Computational notebook: a 75-residue minibinder against UPF0125 protein DZC52_14130

Target, UPF0125 protein DZC52_14130 from Pseudomonadota: MAAERIAIEVAAALPGRQVVVPLEVPRGTTLAQAVVLADLPAKLPGLEVDENRLGVFGTRRRPDEAVAEGDRVEVYRPLTADPKEVRRQLAELARARKGKG
Starting binder: PKFSKKQIKELREIIREQYKKKYGKPISEELLNKLAKVLEKYNEKYGVKSPEKAYINLMLEAGGMSAEEIILQYQ

Predicted structure:
């Protein structure tokens, strides 16, 4: 009873650099497992992987969810600021640009 | 290297599809135009020759930001 292998990708980036690692993994492989299999530290030295900041096609997902054929698993960079503060600053900038118009 | 006319058309379709998958609604033409311009500039700076790869790289760098947040930060 051999597990079918599926094709996925694991994507990660640092400022100005990127990798997309194609993998064939057993059906049932999780997002966290896929990220480990991609060996990202060897490909992007200095990358910090937070298993709680993984996603597929721009949507955050749990690390223990299984990947599907054709998924692009995404390793997001850690936020450096409070998202609420970032959103407030962006709203202020948008108002200032509109008023300057 | 710049995206060709064909690649710009492909990029715009990628943005429409991915936005709808993420938000469940179509992207406005205004947001589409702005995000496409951001991705064109991103490609020029980093030499990413595929519209899909440029989109992926920007989304990874943005870490889950909304389209509007990305436009403000990267324009």
């Amino acid at each position: 009873m051999a597990a079918e292998r599926i094709a996925i990708e694991v994507a990660a980036a640092l400022p100005g650099r990127q990798v997309v690692v194609p993998l064939e993994v057993p059906r049932g492989t999780t997002l966290a497992q896929a990220v480990v299999l991609a060996d990202l530290p060897a490909k992007l030295p200095g990358l910090e992987v937070d298993e709680n900041r993984l996603g597929v096609f721009g949507t955050r997902r749990r690390p223990d969810e299984a990947v599907a054929e054709g998924d692009r698993v995404e390793v997001y960079r850690p936020l450096t600021a409070d998202p609420k503060e970032v959103r407030r600053q962006l709203a202020e900038l948008a108002r200032a640009r509109k008023g300057k118009g | 290297p710049k995206f060709s006319k064909k690649q710009i058309k492909e990029l715009r379709e990628i943005i429409r599809e991915q936005y709808k998958k993420k938000y469940g609604k179509p992207i406005s033409e205004e947001l589409l135009n702005k995000l496409a311009k951001v991705l064109e500039k991103y490609n020029e700076k980093y030499g990413v020759k595929s519209p899909e790869k440029a989109y992926i790289n920007l989304m990874l760098e943005a870490g889950g930001m909304s389209a509007e947040e990305i436009i403000l930060q990267y324009q």

Structures and binding outcomes here are all computed from models; no experiment has tested them. The site on the target combines strand and loop residues. The strands contribute A11, A12, A13, Q18, V20, R72, E74 and V75, a mix of small nonpolar, polar and charged side chains. The loops contribute R53, F57, G58, T59, R60, Y76 and R77, which add two aromatic rings and several positive charges. The starting binder has no placement on the target that the modeling supports with confidence, so its contacts cannot be read. Each candidate below carries one mutation and is compared with the best design so far.

Candidate 1. N57D, in helix 3 of the binder. The N57D variant looks like a far better binder than the starting design, by prediction, and it becomes the best design so far. There is no trusted placement for N57, so no old contact can be compared. In the new model, D57 forms a hydrogen bond with target Q18. Asparagine can also form hydrogen bonds, so the bond alone may not account for the change. The added negative charge is a possible factor, but the contacts do not settle it.

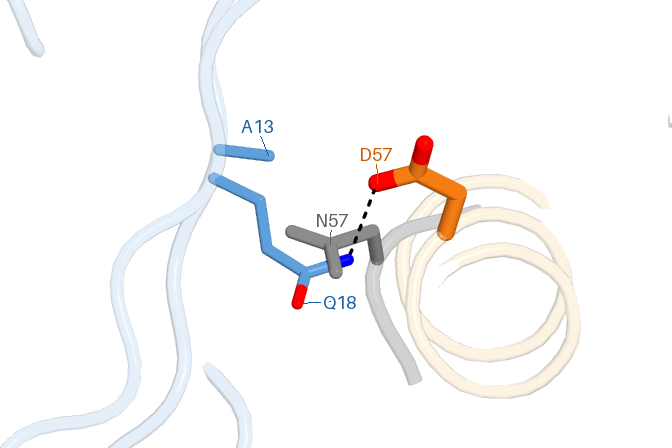
Close-up of N57D, with the old side chain in gray, the new one in orange and target residues A13 and Q18 in blue. Here and below, any dashes link polar atoms that lie close in one sampled model; the description keeps to bonds found in a majority of the models.

Candidate 2. L60A, also in helix 3. Computed L60A vs. the best design so far; outcome strongly negative for binding. The mutation is dropped. L60 lies against target A11, A12, A13, E74 and Y76, a largely nonpolar patch with an aromatic ring at its edge. With A60 the model no longer gives a trustworthy placement. The likely reason is size: alanine keeps the nonpolar character but is too small to cover the same surface.

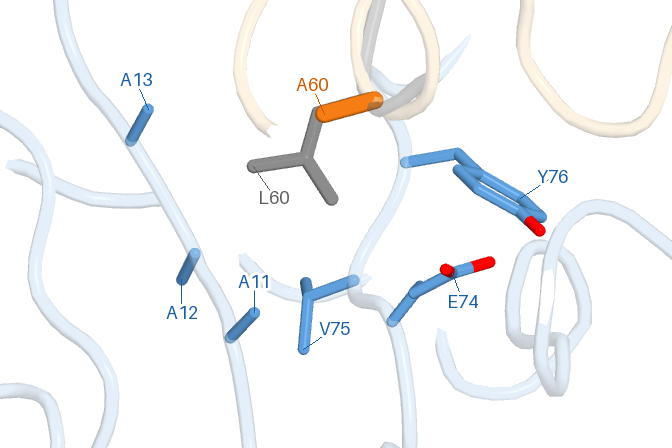
Close-up of L60A, the variant laid onto the earlier design's pose, with target residues A11, A12, A13, E74, V75 and Y76.

Candidate 3. G63V, in the loop after helix 3. The binder is altered by G63V, and its predicted grip on the target is thereby greatly loosened. G63 is kept. This glycine makes only light contact with target R53, R60 and Y76, and with V63 the binder has no reliable placement. Glycine has no side chain, so the inference is that valine's bulk does not suit this tight spot beside the target.

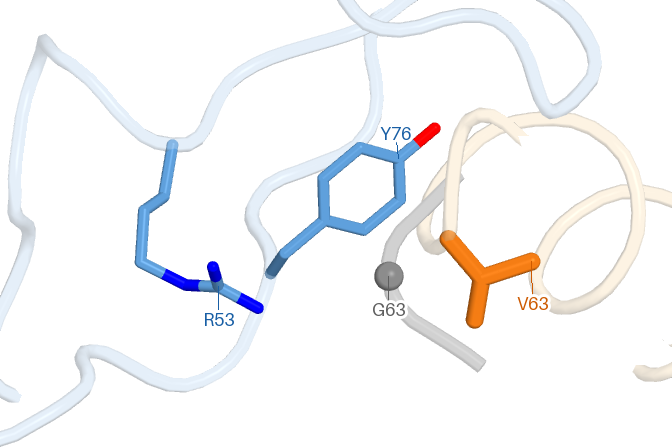
Close-up of G63V, the variant laid onto the earlier design's pose, with target residues R53 and Y76.

Candidate 4. I56L, in helix 3. log: mut=I56L vs ref=the best design so far -> much worse, as predicted. I56 stays. I56 rests against target Q18 and the side chain of R72. L56 still touches both and adds A11, yet the binder shifts, and other contacts disappear: K53 against Q18, the D57 hydrogen bond to Q18, and L60 against A13. Leucine is as nonpolar as isoleucine but differently branched, so side-chain shape probably matters here.

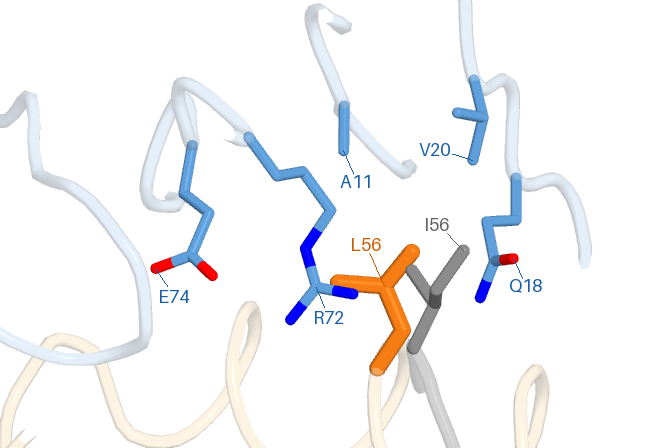
Close-up of I56L, with target residues A11, Q18, V20, R72 and E74.

Candidate 5. K53D, in helix 3. One would expect the K53D variant, compared with the best design so far, to bind the target more weakly. It is not carried forward. The backbone of K53 hydrogen-bonds to target Q18, while its side chain lies along the same residue. D53 keeps the backbone bond but loses the side-chain contact, and the binder shifts. Aspartate is much shorter than lysine, which plausibly explains the lost contact.

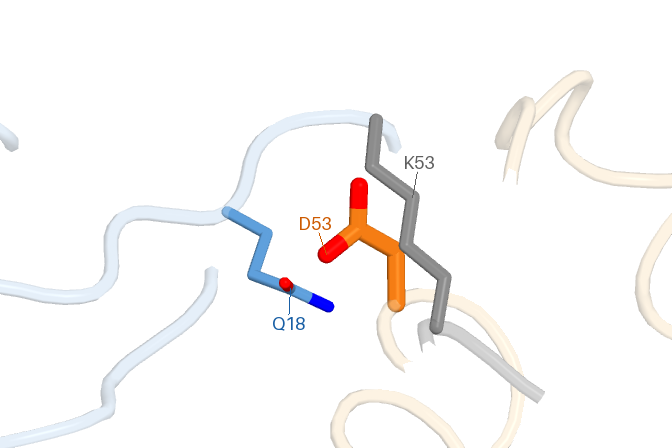
Close-up of K53D, with target residue Q18.

Candidate 6. Q73V, in helix 4. The Q73V variant looks like neither a better nor a worse binder than the best design so far, by prediction, and Q73 is retained. Q73 touches target L93, away from the main site. V73 has no lasting contact with the target; the binder shifts, and L60 loses its contact with Y76. The level outcome suggests that the Q73 contact contributes little, although the contacts do not show what offsets the losses.

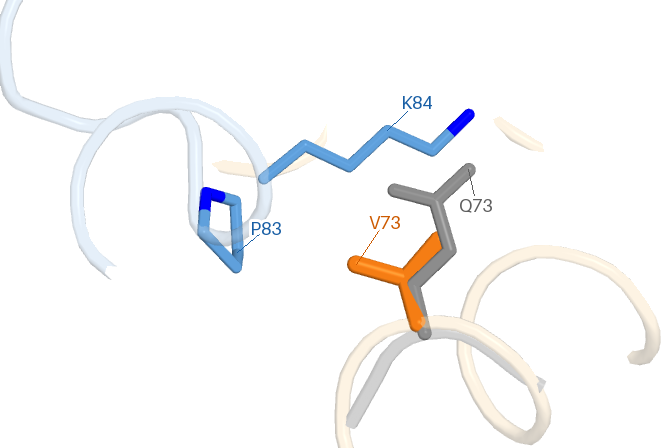
Close-up of Q73V, the old binder laid onto the new pose, with target residues P83 and K84.

Candidate 7. I56E, in helix 3. Computed I56E vs. the best design so far; outcome strongly negative for binding. I56 stays again. The isoleucine lies against target Q18 and R72, but E56 leaves the binder without a dependable placement. A negative charge might have been expected to pair with R72, yet the model shows no such gain. The likely problem is the loss of a nonpolar side chain at this position.

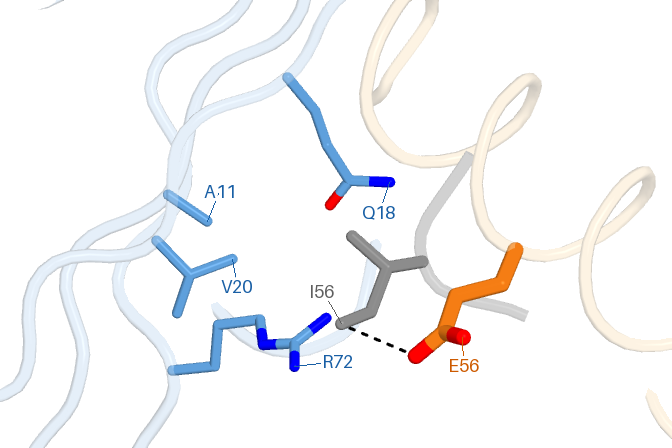
Close-up of I56E, with target residues A11, Q18, V20 and R72.

Candidate 8. G64L, in the loop beside G63. The binder is altered by G64L, and its predicted grip on the target is thereby greatly loosened. G64 is kept. The glycine lightly touches target G58, R60 and Y76, and with L64 no placement can be trusted. As at position 63, the inference is one of size: a large side chain takes up room where the loop previously had none.

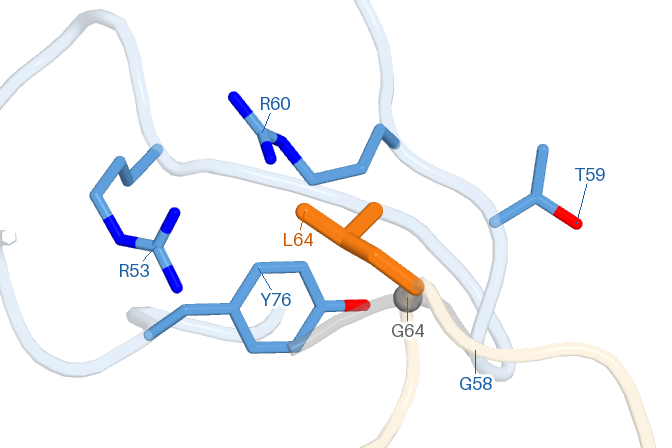
Close-up of G64L, the variant laid onto the earlier design's pose, with target residues R53, G58, T59, R60 and Y76.

Candidate 9. E61D, near the end of helix 3. log: mut=E61D vs ref=the best design so far -> much better, as predicted. The mutation is carried forward, joining N57D. E61 has no lasting contact with the target. D61 forms salt bridges with target R77 and R87, and its backbone hydrogen-bonds to R77. The binder also shifts, bringing Y46 against R87, L90 and A91. Both acids are negative, so the gain seems to depend on aspartate's shorter length and the new placement, not on charge alone.

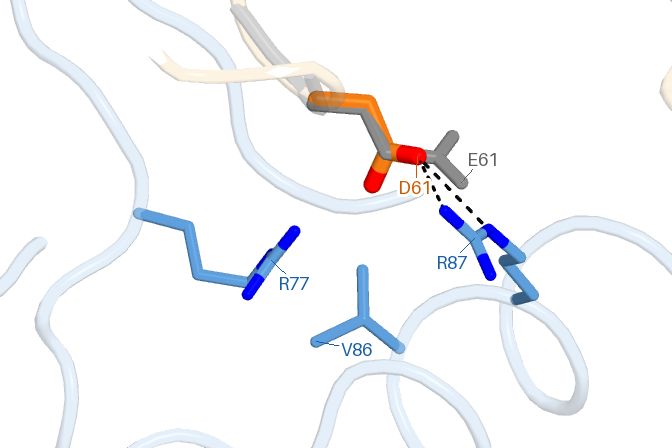
Close-up of E61D, the old binder laid onto the new pose, with target residues R77, V86 and R87.

Candidate 10. K53R, in helix 3. One would expect the K53R variant, compared with the best design so far, to bind the target more weakly. K53 is retained. R53 preserves the backbone hydrogen bond to target Q18, but the side chain no longer lies against that residue. Positive charge is conserved, so charge cannot be the cause; arginine's bulkier end group may fit less well beside Q18.

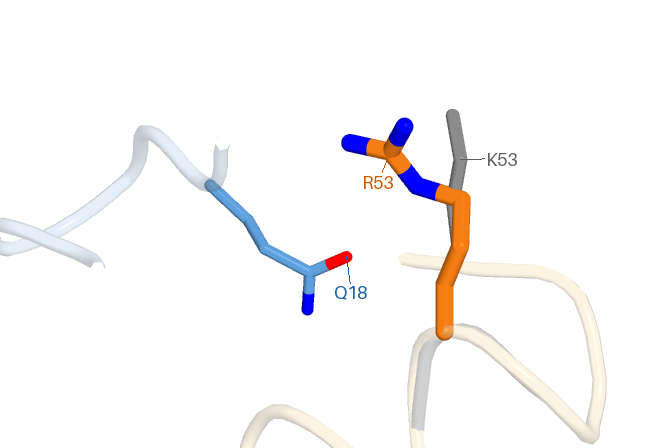
Close-up of K53R, the old binder laid onto the new pose, with target residue Q18.

Candidate 11. K53D, now tested alongside N57D and E61D. The K53D variant looks like a far worse binder than the best design so far, by prediction, and is dropped. D53 again keeps the backbone hydrogen bond to target Q18 and loses the side-chain contact. This time two contacts with target R87 go as well: the salt bridge from D61 and a hydrogen bond from Y74. The short, negative side chain appears to be a poor replacement for lysine in either background.

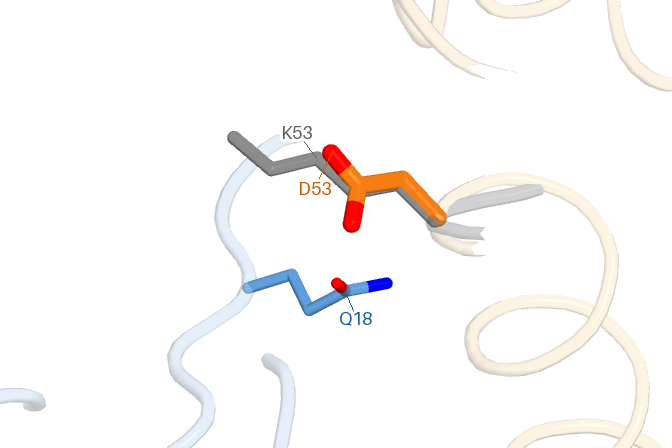
Close-up of K53D in the newer background, the old binder laid onto the new pose, with target residue Q18.

Candidate 12. K53P, at the same helix 3 position. Computed K53P vs. the best design so far; outcome strongly negative for binding. K53 remains. P53 still has its backbone hydrogen bond to target Q18, but the lysine side chain's contact is gone, as is the one between Y46 and A91. Proline is short and rigid and cannot reach along Q18 as lysine does, which probably contributes to the loss.

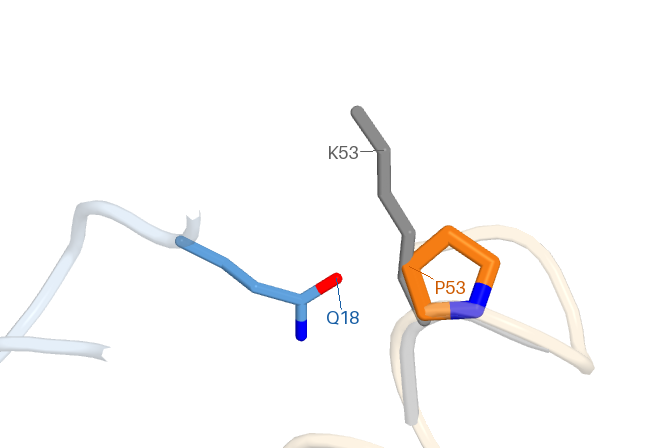
Close-up of K53P, the old binder laid onto the new pose, with target residue Q18.

Candidate 13. K21L, in helix 1. The binder is altered by K21L, and its predicted grip on the target is thereby loosened. K21 is kept. Lysine and leucine both lie against the aromatic ring of target F57, so the local contact survives. What disappears is the contact of Y46 with R87, L90 and A91. The weaker prediction may reflect that distant loss, but the contacts do not show how position 21 causes it.

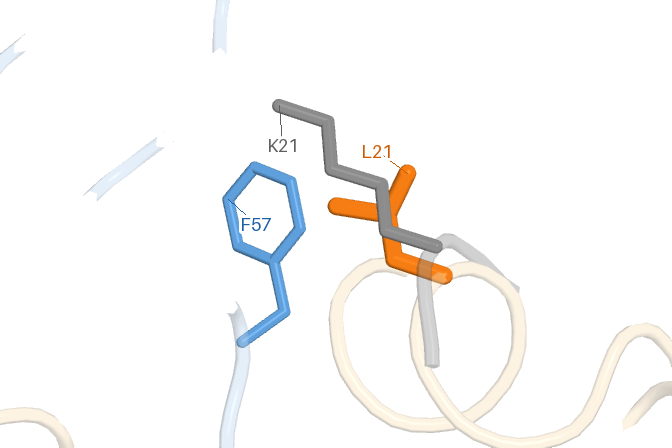
Close-up of K21L, with target residue F57.

Candidate 14. K49R, in a loop. log: mut=K49R vs ref=the best design so far -> worse, as predicted. The mutation is not kept. K49 has no lasting contact with the target. R49 comes only slightly near target R97, while Y74 loses its contact with R87. Two positive side chains offer each other no attraction, so the new neighbor is unlikely to help, though this explains only part of the result at best.

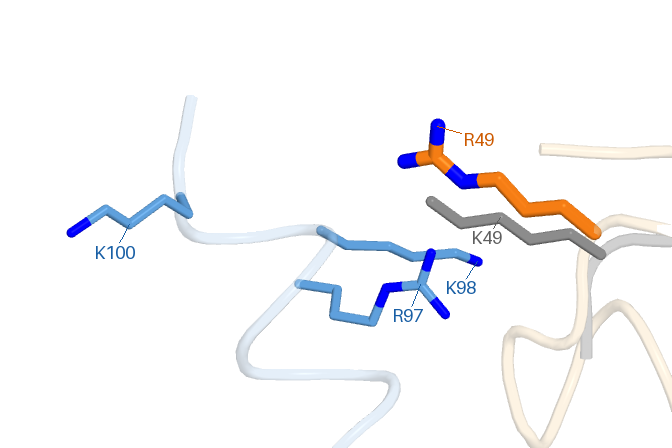
Close-up of K49R, with target residues R97, K98 and K100.

Candidate 15. I56E, retested alongside N57D and E61D. One would expect the I56E variant, compared with the best design so far, to bind the target much more weakly. I56 stays. As in the earlier background, the isoleucine's contacts with target Q18 and R72 give way to a model with no reliable placement. The repeat supports the same inference: a charged acid is a poor substitute for a nonpolar side chain here.

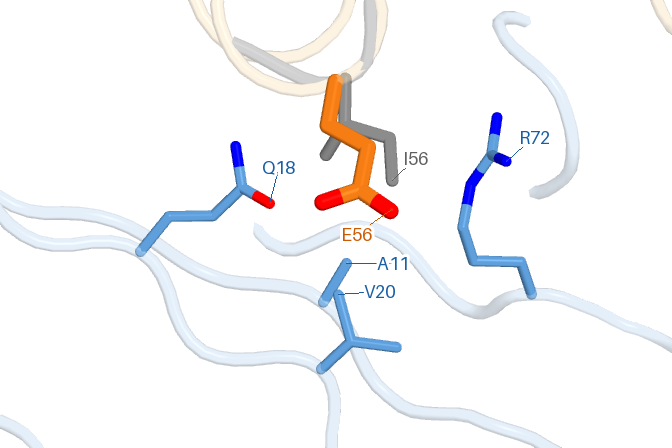
Close-up of I56E in the newer background, the variant laid onto the earlier design's pose, with target residues A11, Q18, V20 and R72.

Candidate 16. I56R, at the same position. The I56R variant looks like a far worse binder than the best design so far, by prediction, and is set aside. I56 touches target Q18 and R72; with R56 the placement can no longer be trusted. Arginine brings a positive charge toward the positive R72, but since the negative glutamate also fails, the broader inference is that charge of either sign suits this position badly.

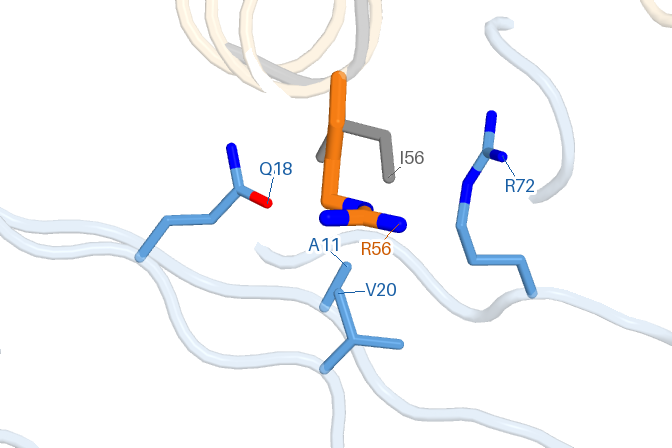
Close-up of I56R, the variant laid onto the earlier design's pose, with target residues A11, Q18, V20 and R72.

Candidate 17. K22R, in helix 1. Computed K22R vs. the best design so far; outcome positive for binding. The mutation is carried forward with N57D and E61D. K22 lies against target G58 and hydrogen-bonds to its backbone. R22 keeps both contacts, adds a hydrogen bond to T59 and reaches F57. Arginine's broad, flat end group has more hydrogen-bonding positions than lysine's, a likely reason it can engage more of this loop.

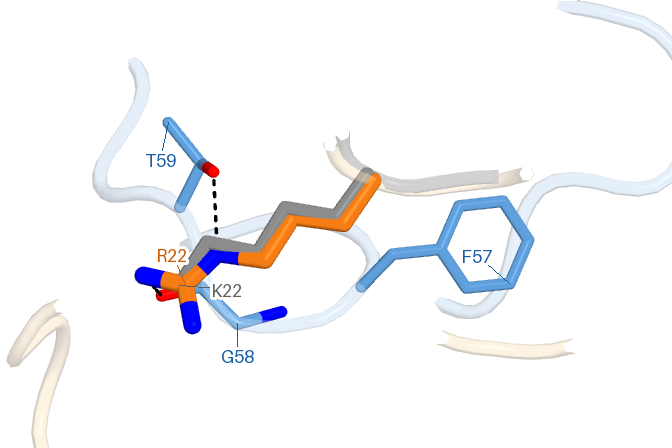
Close-up of K22R, the old binder laid onto the new pose, with target residues F57, G58 and T59.

Candidate 18. E68V, in helix 4. The binder is altered by E68V, and its predicted grip on the target is thereby kept about as it was. E68 is retained. Neither E68 nor V68 has a lasting contact with the target, which fits the level outcome: replacing a charged side chain with a nonpolar one changes little where the target is not engaged.

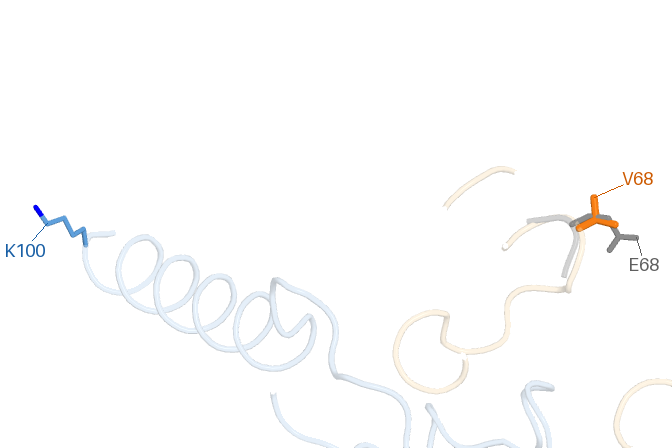
Close-up of E68V, with target residue K100.

The overall best is the design carrying K22R/N57D/E61D, predicted to bind far better than the starting binder and now placed with confidence.

Final binder: PKFSKKQIKELREIIREQYKKRYGKPISEELLNKLAKVLEKYNEKYGVKSPEKAYIDLMLDAGGMSAEEIILQYQ

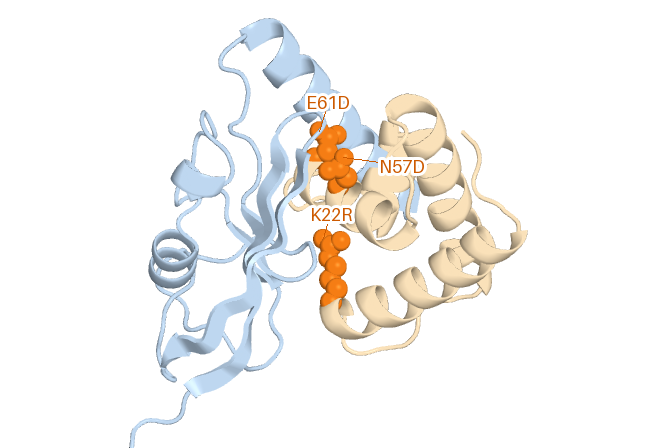
The whole final complex, with the target in pale blue, the binder in pale orange and the side chains that differ from the start as orange spheres.

What this target wants from a binder, as far as the predictions favor it, is a nonpolar core on helix 3 framed by well-placed polar and charged groups. Position 56 calls for isoleucine against target Q18 and R72; leucine, glutamate and arginine are all predicted to be far worse. Position 60 favors a large nonpolar side chain over A11, A12, E74 and Y76, and alanine is too small.

Position 53 favors lysine, whose side chain lies along target Q18. Arginine, aspartate and proline all keep the backbone hydrogen bond but lose that contact, so the backbone bond alone is not enough. At position 61, aspartate is favored over glutamate, with a salt bridge to R77 in the final model. Aspartate is also favored at position 57, but its hydrogen bond to Q18 is not among the final contacts, so the reason remains open.

On helix 1, arginine at position 22 suits the F57, G58 and T59 loop better than lysine. Lysine at position 21 is preferred to leucine, although both touch F57. Binder Q18, never varied, hydrogen-bonds to target R72 in the final model.

The predictions advise against bulk at G63 and G64, where valine and leucine respectively cost the binder its reliable placement. Positions 68 and 73 tolerate the single valine swap tried at each. Position 49 shows that even a residue without lasting contact may not be free to change: arginine there is predicted to be worse.